Q: The target is a dinitrogenase iron-molybdenum cofactor biosynthesis protein from Methanosarcinales: MKICATAESDNLDAAVAQHFGKSPYFIFVDSVTMEWEVVENPADRTEKGAGMQVAPILIERDVDLLITGKVGTNTSQILATAEIKVVQGVTGSVREALEEHKKMWTE

The starting binder is a nanobody, numbered sequentially like the target: EVQLVESGGGLVQPGGSLRLSCAASGGGSSINSMGWFRQAPGKEREFVAAINVREGLTAYADSVKGRFTISADNSKNTAYLQMNSLKPEDTAVYYCAKLGYGSRRDWGQGTLVTVSS

A: Every structure and effect described here comes from computational prediction rather than measurement.

Q: In the binder, A50 rests on target T81, and L57 on target A80 and T81. What do A50P and L57S do?

A: Predicted affinity falls sharply, and the mutant has no reliable placement. Proline may distort the strand while serine gives up nonpolar contact, but their effects can't be separated.

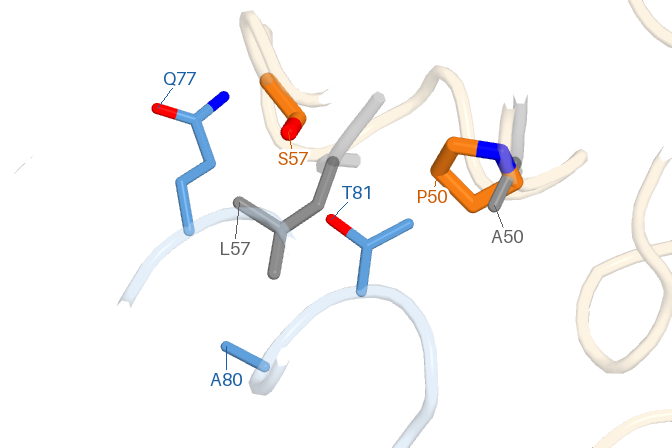
L57S and A50P overlaid on the starting pose near target Q77, A80 and T81, with old side chains gray, new ones orange and target residues blue. In every panel, a dashed line is a polar contact in that particular model; the text follows the consensus of the predictions, so the two can differ.

Q: What about G100L, Y101F and R105K in CDR3? G100 grazes target A82 and E83, Y101 lies against target D64, and R105 hydrogen-bonds to the target's I59 backbone and forms a salt bridge with its D62.

A: They are predicted to be strongly deleterious. The binder shifts, putting F101 on target S76 and K105 on target T81. Lysine may be unable to reproduce arginine's pair of interactions.

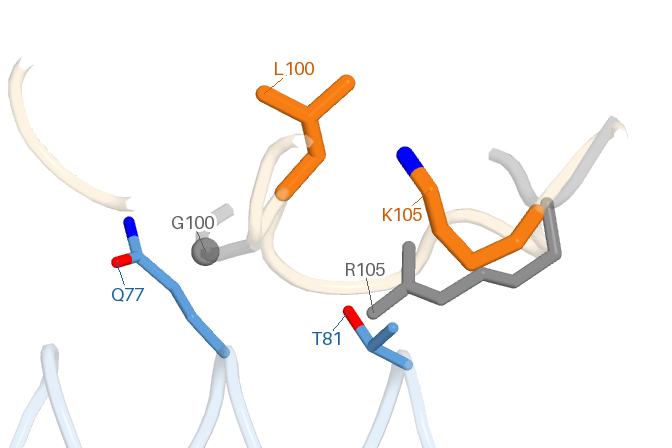
R105K and G100L near target Q77 and T81, with the old binder overlaid on the new pose.

Q: And S29G, R54K and L57T? Only L57 has steady partners, target A80 and T81.

A: Predicted affinity holds level, so the starting design remains the baseline. T57 and binder N52 gain hydrogen bonds to target T81, while binder S33 loses one to target E83. Gains and losses may cancel.

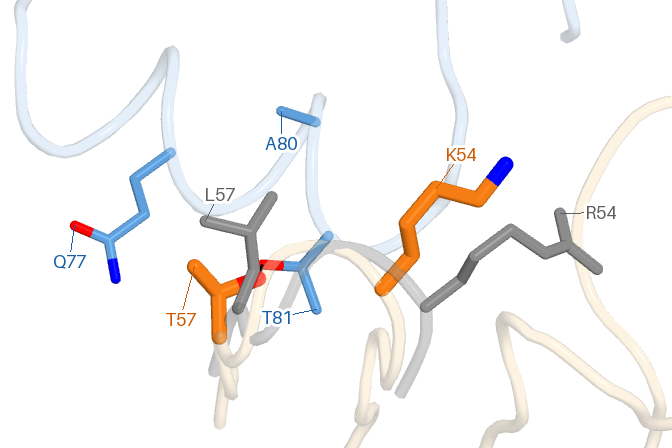
L57T and R54K with target Q77, A80 and T81.

Q: Binder N32 hydrogen-bonds to target E83, and R105 holds target I59 and D62. How do N32I and R105Y fare?

A: Predicted affinity drops steeply, with no dependable pose. Isoleucine's side chain can't hydrogen-bond and tyrosine has no positive charge, so both plausibly suit these acidic partners poorly.

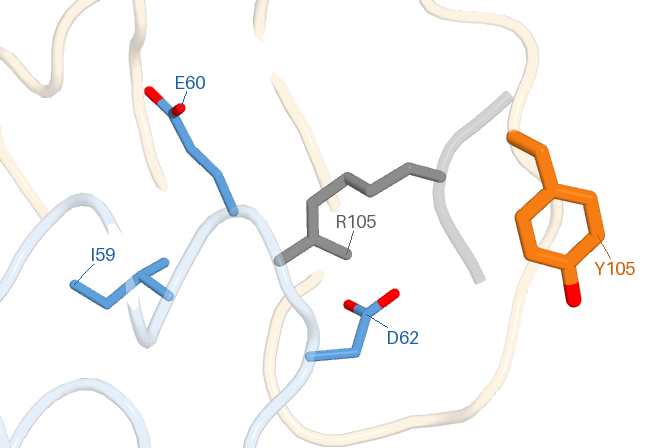
R105Y overlaid on the baseline pose beside target I59, E60 and D62.

Q: What of S33N and Y101Q? S33 hydrogen-bonds to the target's E83 and T81 backbone, and Y101 touches its D64.

A: The pair is predicted to be deleterious. In an altered pose, N33 bonds to target Q77 and Q101 only brushes target T81. Asparagine may be too long for serine's place.

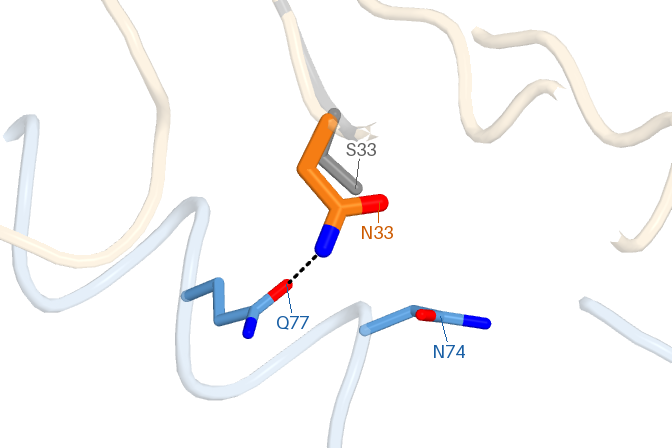
S33N near target N74 and Q77, with the old binder overlaid on the new pose.

Q: Suppose the swaps are G28D, at a position with no steady contact, and Y101G, at the ring lying on target D64?

A: This mutant is predicted to be neutral and isn't kept. D28 finds no partner and G101 skims target E83, suggesting that the ring contributes little in this baseline.

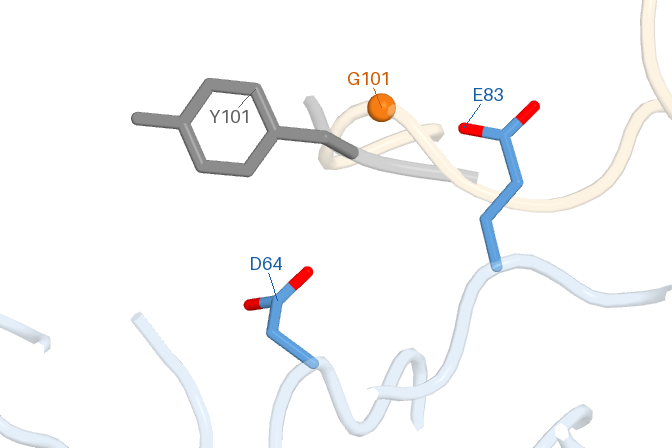
Y101G with target D64 and E83.

Q: S33 bonds to target T81 and E83, while binder L99 sits on target A82. What follows from S33G and L99I?

A: A large fall in predicted affinity, leaving the placement uncertain. Glycine removes the bonding hydroxyl, and isoleucine branches closer to the backbone than leucine; either could be responsible.

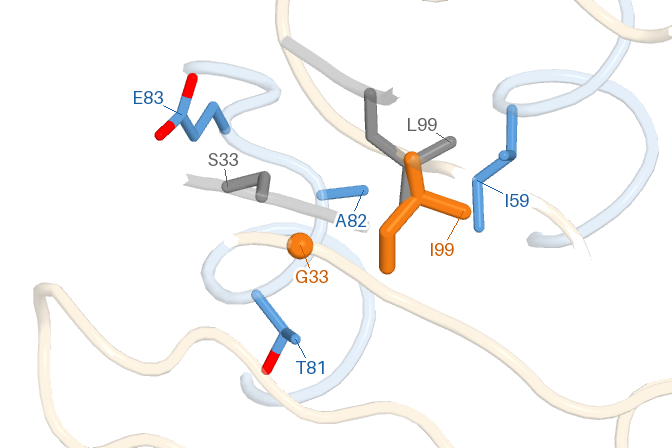
L99I and S33G with target I59, T81, A82 and E83.

Q: How about N32H and I51L? N32 bonds to target E83, and I51 just reaches target T81.

A: Predicted affinity falls. L51 stays marginal, H32 hardly meets target E83, and binder S33 also loses its bond there. The bulkier histidine may unsettle that polar cluster.

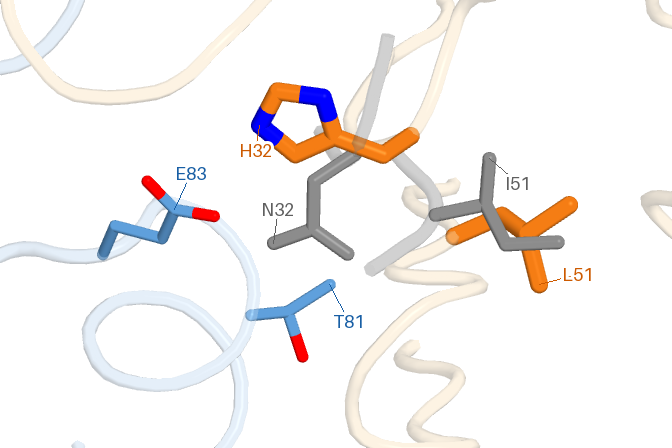
N32H and I51L with target T81 and E83.

Q: Y101 leans on target D64, and binder R104 grazes target D62. What happens with Y101P and R104N?

A: Predicted affinity rises, and this mutant becomes the baseline. P101 and binder N32 pack against target E83, binder S103 bonds to target D62, and binder N52 to the target's A80 backbone. A reshaped CDR3 could explain it, though neither swap is isolated.

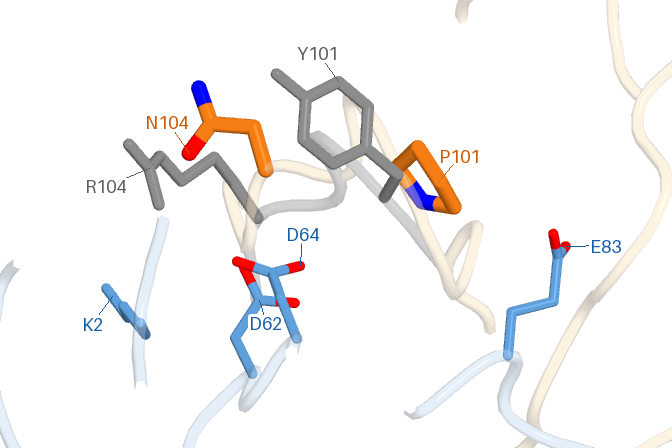
Y101P and R104N with target K2, D62, D64 and E83.

Q: From there, what do R54Q and G100P do? Both old residues lightly touch target E83, and G100 also skims target D64 and A82.

A: They are predicted to be highly deleterious, and no convincing pose emerges. Such faint contacts don't explain the loss; proline may force an unsuitable bend, or arginine's charge may matter.

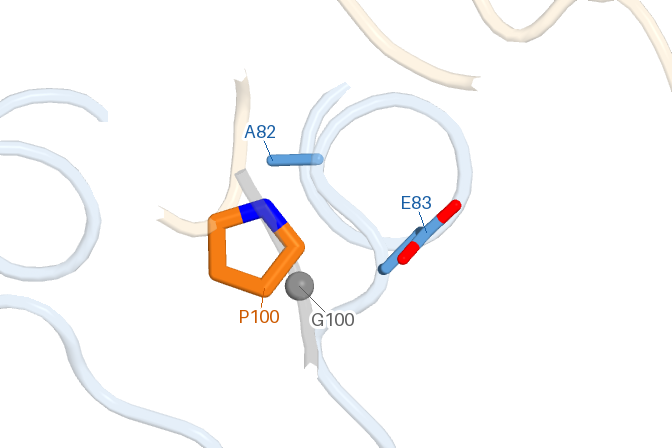
G100P with target A82 and E83.

Q: And A59N with S103N? A59 nestles against target I78 and T81, and S103 bonds to target D62.

A: Predicted affinity plunges, without a trustworthy pose. A larger, polar residue probably fits badly against the target helix at I78, although S103N may share the blame.

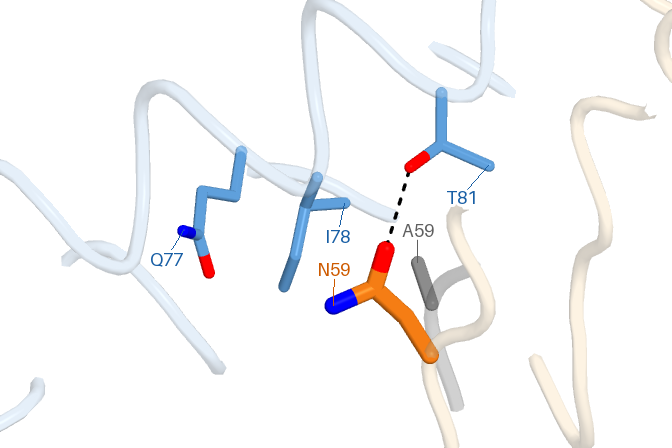
A59N with target Q77, I78 and T81.

Q: Binder V53 has no steady partner, L57 covers target A80 and T81, and P101 meets target E83. What about V53R, L57T and P101G?

A: The set is predicted to be beneficial and joins the baseline. T57 rests on target Q77 and hydrogen-bonds to target T81, and the binder's G102 backbone bonds to target D64. R53 makes no steady contact, and binder N32 and S33 lose their bonds to target E83. Since L57T also appears in a neutral mutant, the gain may depend on a freer CDR3 or added positive charge.

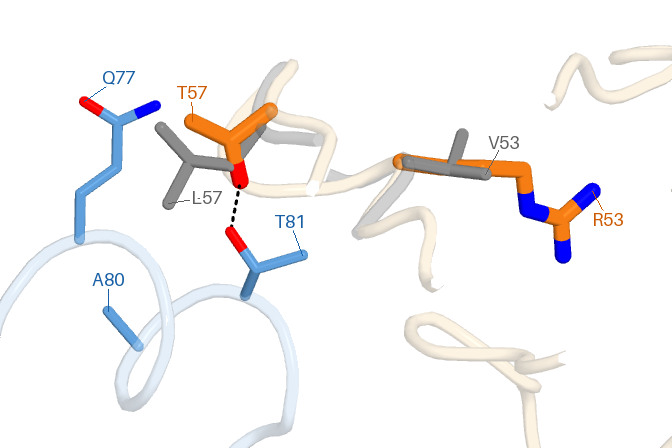
L57T and V53R with target Q77, A80 and T81.

Q: What do G28P and G102S change? G28 lacks a partner, while G102 has that backbone bond to target D64.

A: Predicted affinity is essentially unchanged, and the baseline stays. Neither new residue keeps steady contact, so that bond seems dispensable.

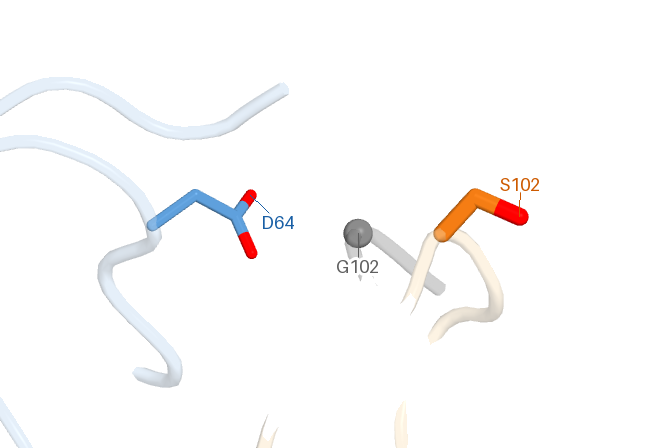
G102S with target D64.

Q: How do I51L, T58S and N104D fare? I51 brushes target T81, T58 brushes target Q77 and T81, and N104 hydrogen-bonds to target K2.

A: The prediction is neutral, so none is kept. L51 and S58 remain peripheral. D104 forms a salt bridge with target K2 but sits near target D62, where repulsion may offset the attraction.

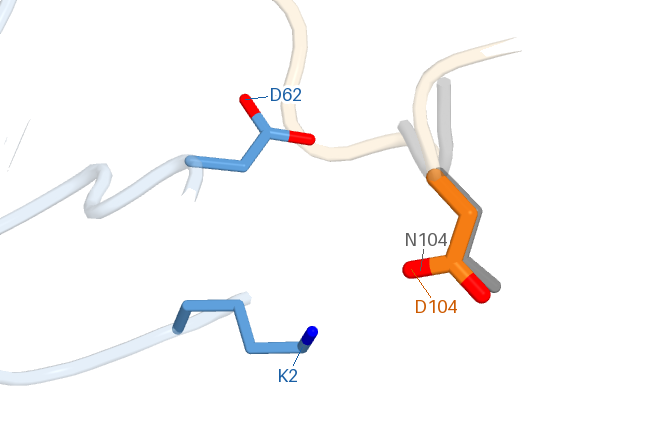
N104D with target K2 and D62.

Q: G100 grazes target A82 and E83, and G101 grazes target D64 and E83. What comes of G100Y and G101Y?

A: Predicted affinity rises, and both swaps carry forward. Y101 lies across target M1, D64 and K85, while Y100 only skims target D64 and E83. Binder N52 gains a bond to target E83, and binder E55 meets target A80. The broader reach of Y101 may explain why a ring that seemed dispensable earlier could help here, but Y100 may contribute too.

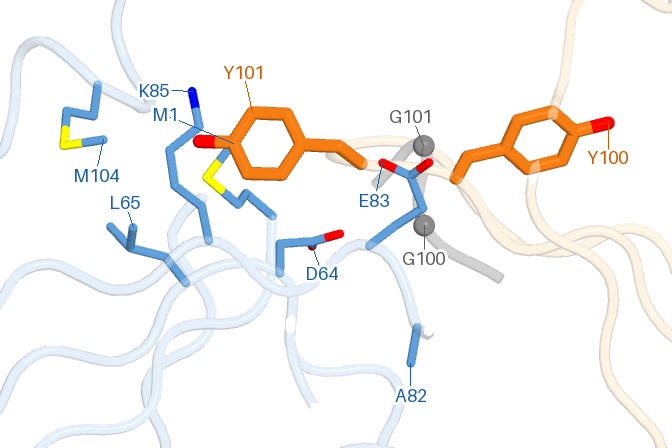
G101Y and G100Y with target M1, D64, L65, A82, E83, K85 and M104.

Q: What about T57L, L99I and S103Y? T57 engages target Q77 and T81, L99 sits on target A82, and S103 lightly touches target D62 and D64.

A: Predicted affinity falls a long way, and no pose is reliable. Both mutants containing L99I fare badly, which casts suspicion on it, though losing threonine's hydroxyl or crowding position 103 could also matter.

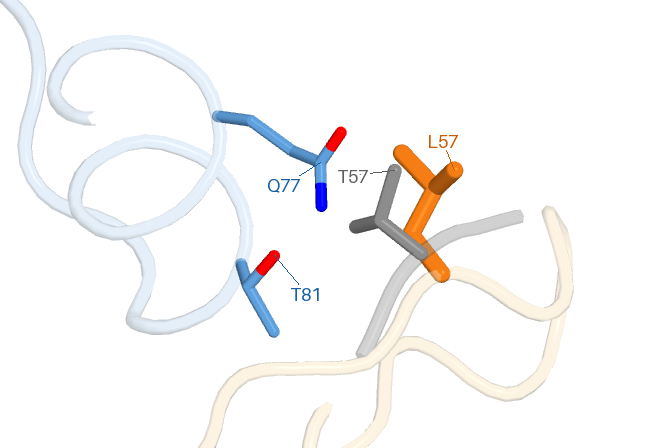
T57L overlaid on the baseline pose beside target Q77 and T81.

Q: Which design comes out best overall?

A: The one carrying V53R, L57T, G100Y and R104N, with tyrosine restored at 101. Its interface is confidently modelled, and its predicted affinity is far above the start's: EVQLVESGGGLVQPGGSLRLSCAASGGGSSINSMGWFRQAPGKEREFVAAINRREGTTAYADSVKGRFTISADNSKNTAYLQMNSLKPEDTAVYYCAKLYYGSNRDWGQGTLVTVSS

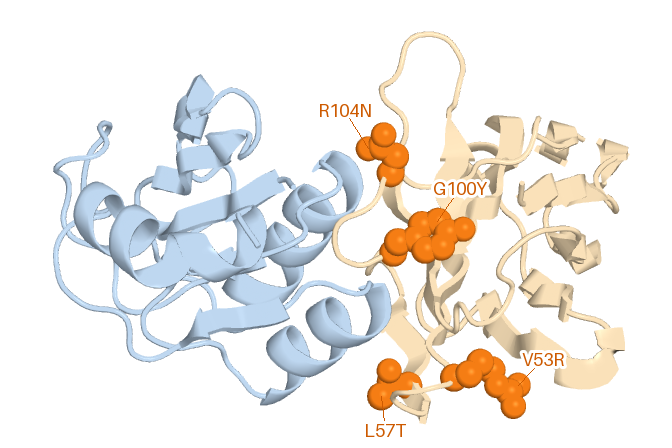
The whole final complex, with the target pale blue, the binder pale orange and side chains that differ from the start as orange spheres.

Q: What does this target want from a binder?

A: Along target Q77 to E83, the predictions favor compact hydrogen-bonding residues, binder S33, N52 and T57, beside nonpolar A59 and L99. Framework aromatics F37 and F47 cover target I59. The acidic residues suit arginine, with binder R105 pairing with target D62 and binder R54 with target E83. Tyrosines at binder 100 and 101 are favored together, the second reaching target M1, D64 and K85.

The predictions disfavor mutants that replace binder N32, S33, L99 or R105, put proline at 50 or 100, or enlarge A59 or S103. Each of those swaps comes with others, so they are cautions rather than individually established effects.